Q: A glutamate sits on a loop of the target, two places before a phenylalanine. What protein is this, and what binds there?

A: The target is a YjgF-like protein from leotiomyceta, possibly one domain of it, and the candidate binder is a nanobody. Every structure and outcome here is a computed prediction, with no laboratory measurement behind it.

Q: I take the target sequence to be: MKKYHSTTSPFEQRIGYYRAVRHGQQIFVSGTTAVDPTSPPSAPKILFPGDARQQAQVALTECIKAVQALGGKGAESIVRVRMFVARNDICGDVGEGFRQVLGKQNGEEFGAAATMIVVHDGFIDRDMLVEIEVDAIV

And the starting nanobody: QVQLQESGGGLVQAGGSLRLSCAASGTISSFYTVGWYRQAPGKERELVAGIYFYGRTDYADSVKSRFTISRDNAKNTVYLQMNSLKPEDTAVYYCAAELIRYLGRFYWGQGTQVTVSS

The predicted pose of the binder on its target:
């Protein structure tokens, strides 16, 4: 049976999707952007406008929380990351945000398979620089 | 590994001020939260103030308006400005950090003593 995780994001209710879905040992997290979790649903606020590195960190944090909400350990459970980026010139900043959260460091065996791709028309808000989805296995 | 070093503790008269510093070092620098906790003799450790990487702050009711937590990302340091100190603020103050990579895991400093005399 599928298990579901919802947040207060207005788009989840309006469009009819969940933040994350679990089936068996697999957890799938919907595309996530740097929306301020404390902003009102009627006026969602984008954190760190102009800062793709920190926006990537916000999105990854929310993905990790969703994994934990469905019984994963967190970052250690993530096996696949897809990063959709608004422009070529900020890919390096998104990559650094990814490295600081999920990248292997100092010879450690840690990480996930990753895709980064630039989208031409951006996202639903011009301040959104990156959207991230993850898959996890528990 | 993250290593946290507190400084700025000491003896101060009631009504006085101190500023505590928590300097972070190590290979991982992406904090989700950094907080100050305190433990007085015979009492449990309690949260004093916390700051999220996106700027939100939380304070214990007993220190609201007197204490201010702040962050200097360039120095990788978090500060606790403690004003209008009272004898009941006497405690060992600990810095604790939660990393985005390891949400739910806390790293602790060794603590710094604050003593407020009458």
């Amino acid at each position: 049976m599928k298990k579901y995780h919802s947040t207060t994001s207005p788009f989840e209710q309006r469009i009819g999707y969940y933040r994350a879905v679990r089936h068996g040992q697999q957890i799938f997290v919907s595309g996530t952007t740097a929306v301020d979790p404390t902003s009102p649903p009627s006026a969602p606020k984008i954190l760190f406008p102009g800062d793709a590195r920190q926006q990537a960190q916000v999105a990854l944090t929310e993905c990790i929380k969703a994994v934990q909400a469905l019984g994963g350990k967190g970052a250690e459970s993530i096996v696949r990351v897809r990063m959709f980026v608004a422009r070529n010139d900020i890919c390096g900043d998104v990559g650094e945000g990814f490295r600081q959260v999920l990248g292997k460091q100092n010879g450690e065996e840690f990480g996930a398979a990753a895709t980064m791709i630039v989208v031409h028309d951006g996202f639903i808000d011009r301040d959104m620089l990156v959207e991230i989805e993850v898959d996890a296995i528990v | 590994q993250v290593q946290l070093q507190e400084s700025g503790g000491g003896l101060v008269q009631a009504g006085g001020s101190l500023r505590l510093s928590c300097a972070a070092s190590g290979t991982i620098s992406s904090f989700y939260t950094v907080g100050w906790y305190r433990q007085a003799p015979g009492k449990e450790r309690e949260l004093v103030a916390g700051i999220y990487f996106y700027g939100r702050t939380d304070y214990a009711d007993s220190v609201k308006s007197r204490f201010t937590i702040s962050r200097d990302n360039a120095k990788n340091t978090v500060y606790l400005q403690m004003n209008s100190l009272k004898p009941e603020d006497t405690a060992v103050y600990y810095c604790a950090a939660e990393l985005i990579r390891y949400l739910g895991r806390f790293y602790w400093g060794q603590g710094t003593q604050v003593t407020v005399s009458s």

How are designs compared?

A: Each adds substitutions to the reference, the best nanobody so far, and is judged against it. Numbering runs sequentially along each chain, without an antibody scheme.

Q: The first design changes F to N at position 53 in CDR2 and R to Y at position 101 in CDR3. F53 packs on target F48, Q57 and V58. R101 forms a salt bridge with that glutamate, target E108, hydrogen-bonds to the G103 backbone and rests on F110. True or false: the pair is predicted to favor binding.

A: False; it is far worse, with no reliable pose. An aromatic contact and a charge pair go together, so their costs cannot be separated.

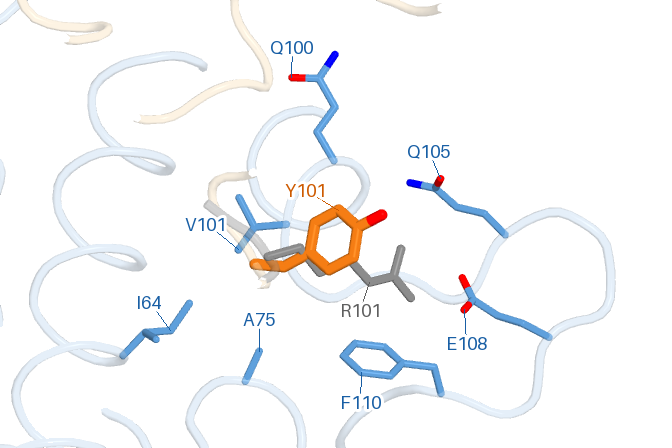
R to Y at position 101, overlaid on the earlier pose, with the old side chain gray, the new one orange and target residues, including E108 and F110, blue. Each close-up shows one of several predicted models, with close polar atoms joined by dashes; the text goes by what most predictions agree on, which may be fewer bonds.

Q: Now R to Y at position 101 comes with Y to N at position 102, where the tyrosine only grazes target E108. Is the prediction better, worse or a tie?

A: Far worse, again without a dependable pose. Losing the arginine is common to both designs, which makes it a suspect.

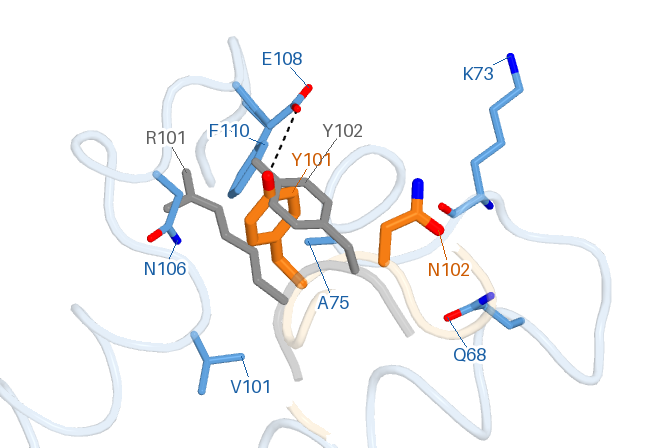
R to Y at position 101 and Y to N at position 102, near target V101, E108 and F110.

Q: In CDR2, take Y to V at position 54 and R to T at position 56. Y54 lies against target L47 and F48, while R56 brushes T38. What happens to predicted binding strength?

A: It is about unchanged, and the reference stays. V54 keeps target F48, T56 has no stable partner, and binder I100 leaves target T61. New hydrogen bonds, from the binder's I28 backbone to target Q105 and binder N73 to target Q54, may compensate.

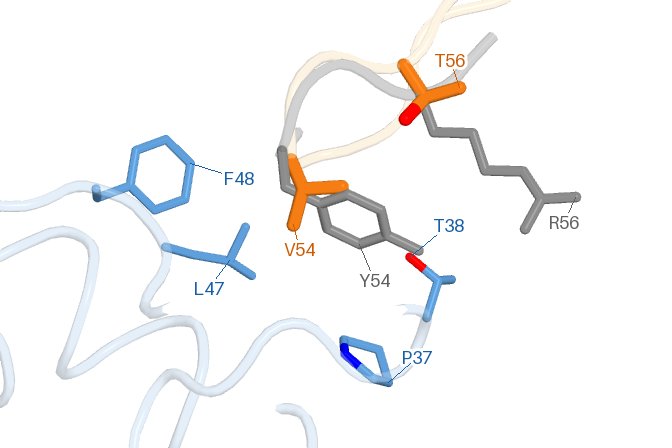
Y to V at position 54 and R to T at position 56, beside target T38, L47 and F48.

Q: In CDR1, I28 has only slight contact with target Q105. True or false: I to Q at position 28 should favor binding.

A: False; predicted binding is essentially unaffected, so it is not kept. Q28 hydrogen-bonds to target R99, and binder Y54 shifts from target F48 toward V58 and E62. An exposed hydrogen bond may gain little over bonding to water.

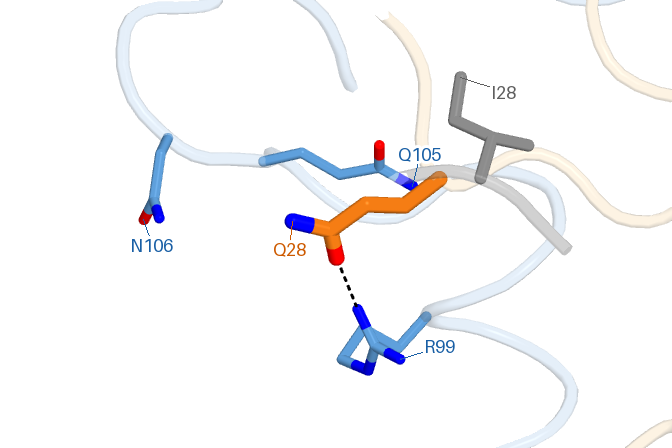
I to Q at position 28, near target R99 and Q105.

Q: Binder I100, in CDR3, packs against target T61 and V101. How would you tag the prediction for I to V at position 100?

A: Worse. Valine, one carbon shorter, keeps target V101 but loses T61, and binder Y54 loses target F48. Poorer filling is plausible, though both contacts have also vanished in designs that tie.

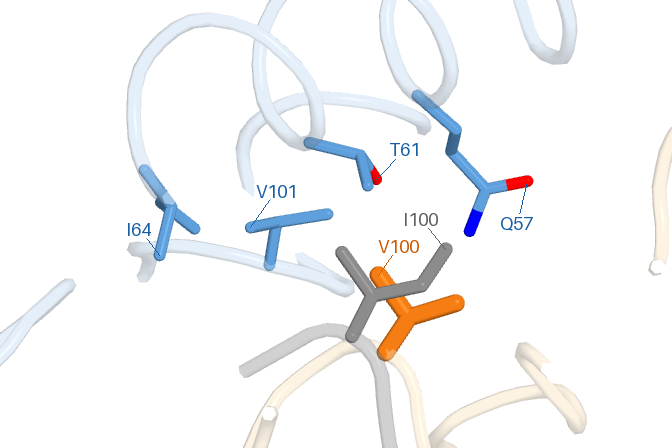
I to V at position 100, with target T61 and V101.

Q: What is the expected impact of R to P at position 101, where the arginine engages target G103, E108 and F110?

A: Predicted binding strength drops sharply, and no convincing pose emerges. Proline lacks arginine's charge and reach, and may also constrain CDR3 awkwardly.

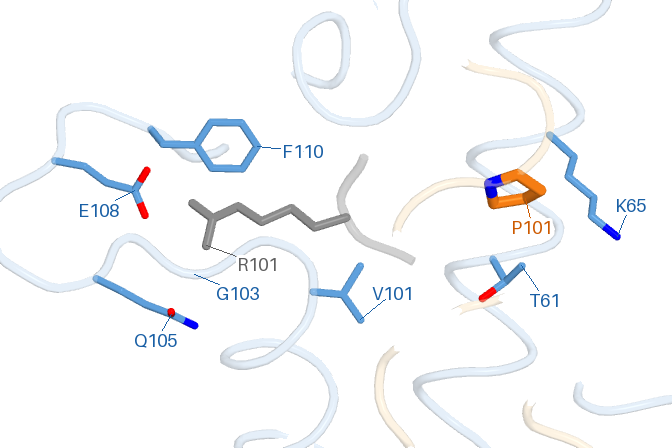
R to P at position 101, overlaid on the earlier pose, with target G103, E108 and F110.

Q: Consider F to Y at position 53, by target F48, Q57 and V58, with R to L at position 101, by target E108 and F110. True or false: the modelling favors this pair.

A: False; it fares far worse and cannot be placed with confidence. Leucine offers no polar group for the glutamate, a likely problem, although the added hydroxyl at 53 could contribute.

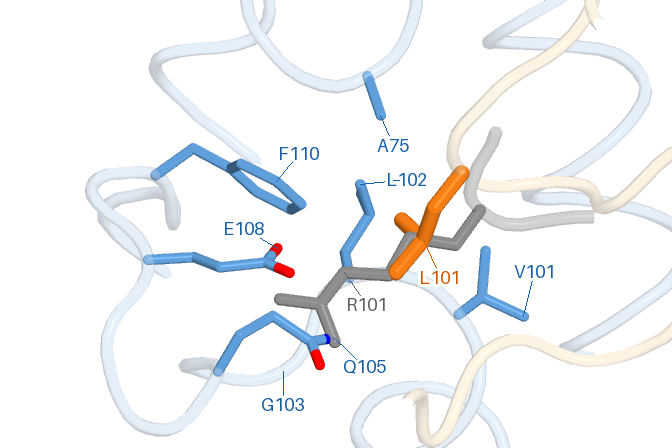
R to L at position 101, near target G103, E108 and F110.

Q: Next come Y to F at position 32 and Y to T at position 54. Y32, in CDR1, packs on target T61 and K65 and hydrogen-bonds to the lysine; Y54 covers target L47 and F48. Better, worse or tied in the prediction?

A: Worse. F32 retains only target T61, T54 hardly reaches its partners, and binder I100 loses target T61. Thinner packing probably matters, but neither substitution is isolated.

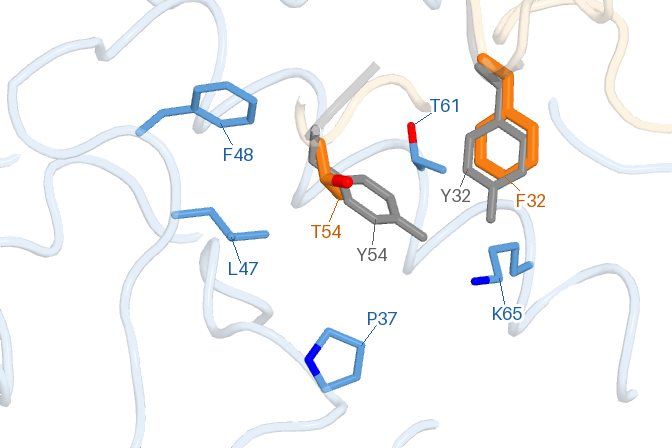
Y to F at position 32 and Y to T at position 54, with target L47, F48, T61 and K65.

Q: How does R to Y at position 101, on its own, affect predicted binding? The arginine's partners are still target G103, E108 and F110.

A: Binding is predicted to weaken, though less than in the paired designs. Y101 packs on target N106 and F110 and bonds backbone to backbone with A75. Binder Y102 gains target Q68, K73 and G74, while binder L103 loses target I64. This rearranged packing apparently cannot replace the salt bridge.

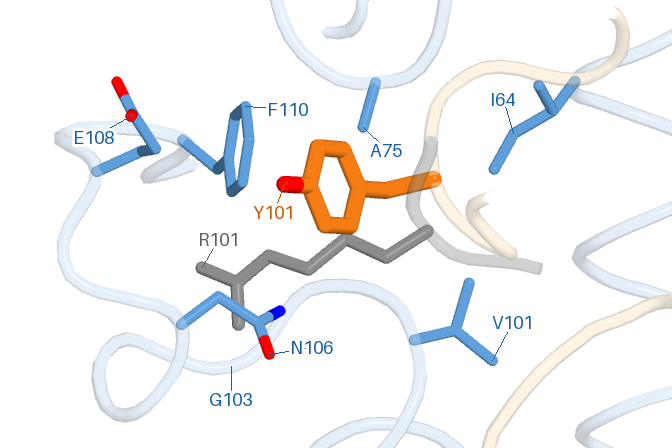
R to Y at position 101, among target A75, N106, E108 and F110.

Q: Take S to R at position 29, which skims target Q100, and F to S at position 53, which sits on target F48, Q57 and V58. True or false: predicted binding improves.

A: False; it is worse. R29 still only skims target Q100, and S53 makes faint contact with target F48 and Q54. Losing the ring's nonpolar surface is the likelier cause, though the two change together.

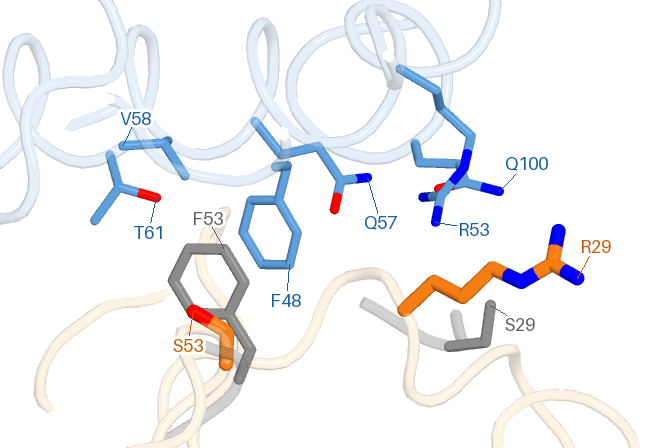
S to R at position 29 and F to S at position 53, with target F48, Q57, V58 and Q100.

Q: Here I to Q at position 28 joins S to A at position 30. I28 grazes target Q105, and S30 hydrogen-bonds to target Q57 and Q100. Which tag does the prediction earn?

A: Better, and both substitutions enter the reference. A30 bonds backbone to backbone with target Q100. Q28 hydrogen-bonds to target R99 and the backbones of R99, G103 and K104, and also engages Q105. Since Q28 alone ties, alanine may let CDR1 settle more closely, but it is never tested without Q28.

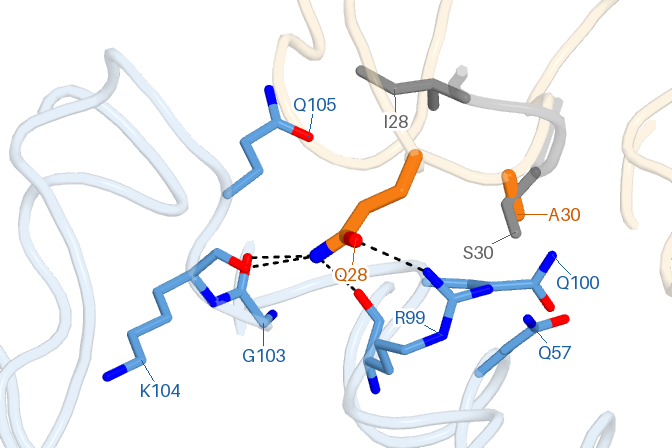
I to Q at position 28 and S to A at position 30, with target R99, Q100, G103, K104 and Q105.

Q: Binder Y54 now packs on target L47 and V58 and hydrogen-bonds to E62; R101 still pairs with target E108. What is the expected effect of Y to W at position 54 with R to Y at position 101?

A: A large fall in predicted binding, with no trustworthy pose. Removing the arginine already hurts by itself, so tryptophan's share is unclear.

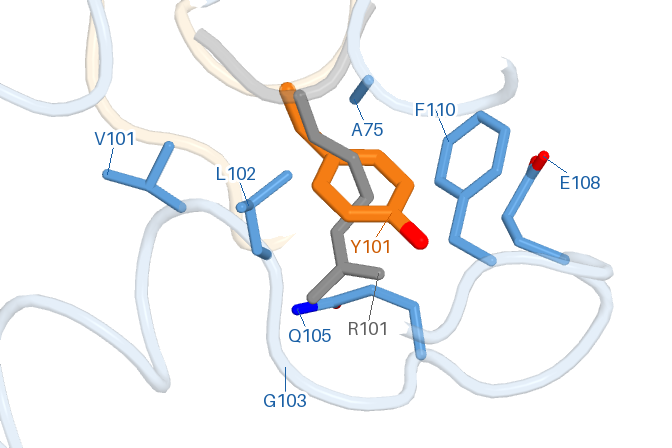
R to Y at position 101, near target Q105, E108 and F110.

Q: In this reference, F53 contacts target Q57, V58 and T61, and Y102 hydrogen-bonds to target Q105 and E108. True or false: F to L at position 53 with Y to N at position 102 is predicted to help.

A: False; it disfavors binding in the model. L53 keeps only target V58, N102 has no lasting contact, and binder Q28 loses the target K104 backbone. Both smaller side chains seem to fall short.

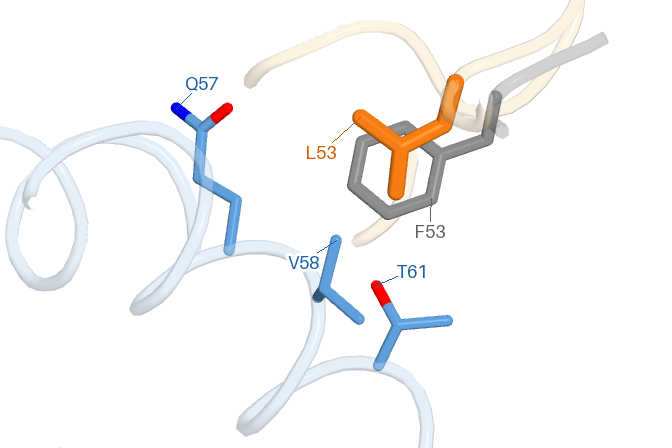
F to L at position 53, facing target Q57, V58 and T61.

Q: Try A to V at position 30 and L to H at position 103. Their backbones bond to target Q100 and Q68 respectively, and L103, in CDR3, packs on target I64. Predicted better, worse or level?

A: Worse. V30 packs on target Q100 but loses the backbone bond, and binder Q28 loses some hold on target R99 and K104. H103 trades target I64 for K65 and bonds further to Q68. Valine may crowd CDR1, or histidine may suit the nonpolar spot poorly.

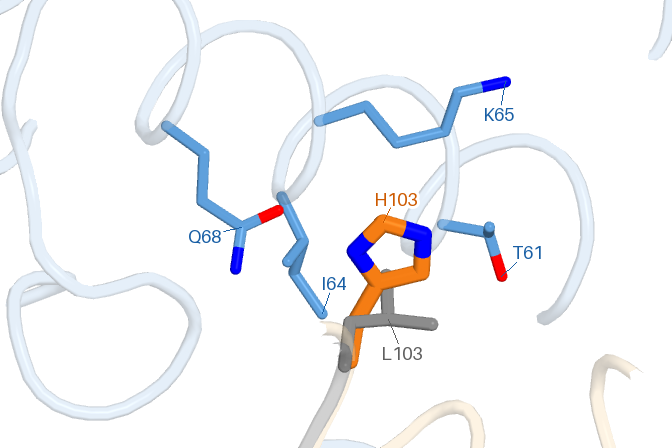
L to H at position 103, with target I64, K65 and Q68.

Q: F31, in CDR1, has no persistent contact with the target. What does F to I at position 31 do to modelled binding strength?

A: It increases, and I31 is carried forward. Isoleucine has no steady partner either, so its own contacts cannot explain this. Binder S29, A30 and F53 gain contacts with target Q105, Q100 and F48 respectively, while binder Q28 loses some. The loop may be seated differently.

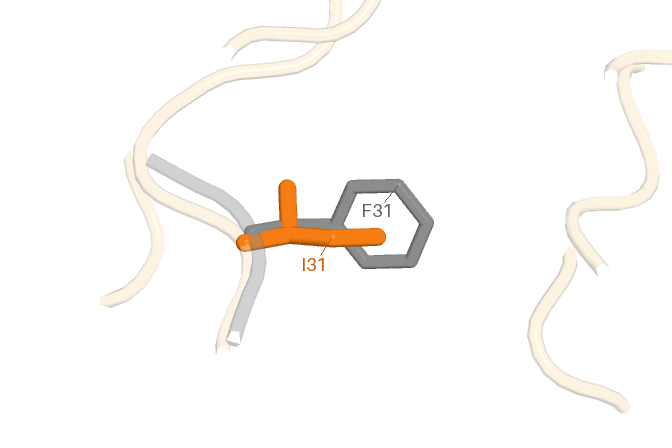
F to I at position 31, with no target residue close enough to draw.

Q: S29 now hydrogen-bonds to target Q105, and L103 packs on target I64 and K65, with its backbone bonded to Q68. True or false: S to Q at position 29 with L to I at position 103 should favor binding.

A: True in the prediction, and both join the reference. I103 keeps leucine's contacts, Q29 just brushes target Q100 and Q105, and binder Y32 loses its hydrogen bond to target K65. The contacts do not account for the gain, and neither substitution can claim it alone.

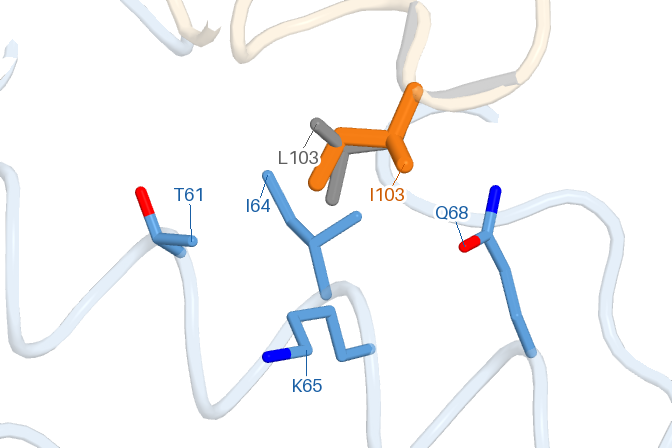
L to I at position 103, against target I64, K65 and Q68.

Q: Binder R101 now bonds to the backbones of target V101 and G103, besides engaging E108 and F110. How is R to P at position 101 predicted to rank here?

A: Far worse. P101 packs on target V101 and F110, and binder Y102 also reaches F110, but the salt bridge and hydrogen bonds are gone. Nonpolar contact again seems a poor replacement.

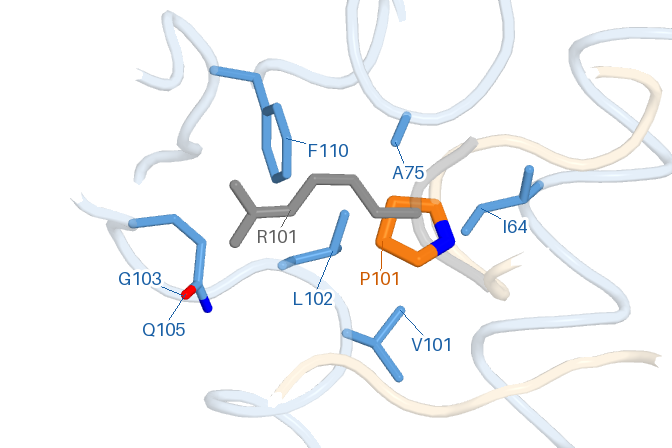
R to P at position 101, with target V101, G103 and F110.

Q: Combine R to P at position 101, at that same site, with A to S at position 30, whose backbone bonds to target Q100. What is the predicted impact?

A: Modelled binding weakens greatly, and no credible pose appears. Proline is damaging alone, so this says little about serine.

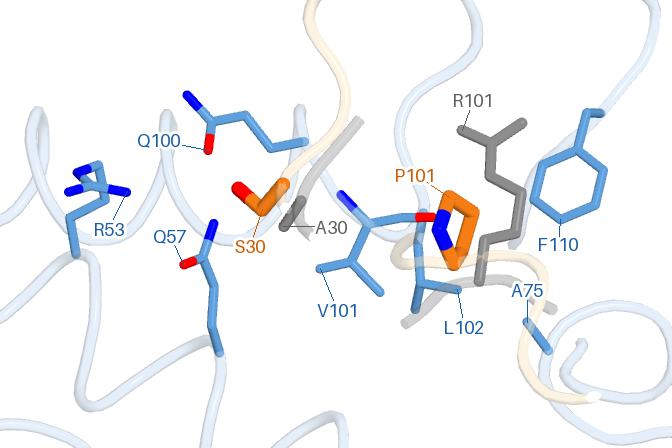
R to P at position 101 and A to S at position 30, overlaid on the earlier pose, with target Q57, Q100, V101 and F110.

Q: Which design is best overall?

A: The one carrying Q28, Q29, A30, I31 and I103. It is predicted to bind far better than the start, with a confidently modelled interface.

Its sequence is: QVQLQESGGGLVQAGGSLRLSCAASGTQQAIYTVGWYRQAPGKERELVAGIYFYGRTDYADSVKSRFTISRDNAKNTVYLQMNSLKPEDTAVYYCAAELIRYIGRFYWGQGTQVTVSS

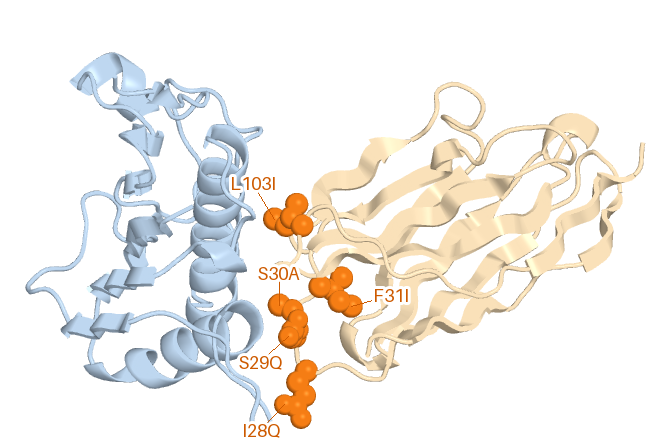
The final complex, with the target pale blue, the binder pale orange and side chains that differ from the start as orange spheres.

Q: What does this target want from a binder?

A: Above all, the predictions favor arginine at binder position 101, pairing with target E108, bonding to the V101 and G103 backbones and resting on F110. Around it they favor nonpolar packing: binder I100 on target T61 and V101, and binder I103 on target I64 and K65.

They also favor binder F53 on target F48, Q57 and V58, and binder Y32 on target T61, though both are only changed in pairs. Binder Y54 covers target P37, L47 and F48 but seems more negotiable. In CDR1, the preferred combination is Q28 reaching target R99, a small A30 bonded to the target Q100 backbone, and I31 acting indirectly.

The predictions argue against replacing the arginine with tyrosine, leucine or proline, shortening position 100, or shrinking the ring at 53.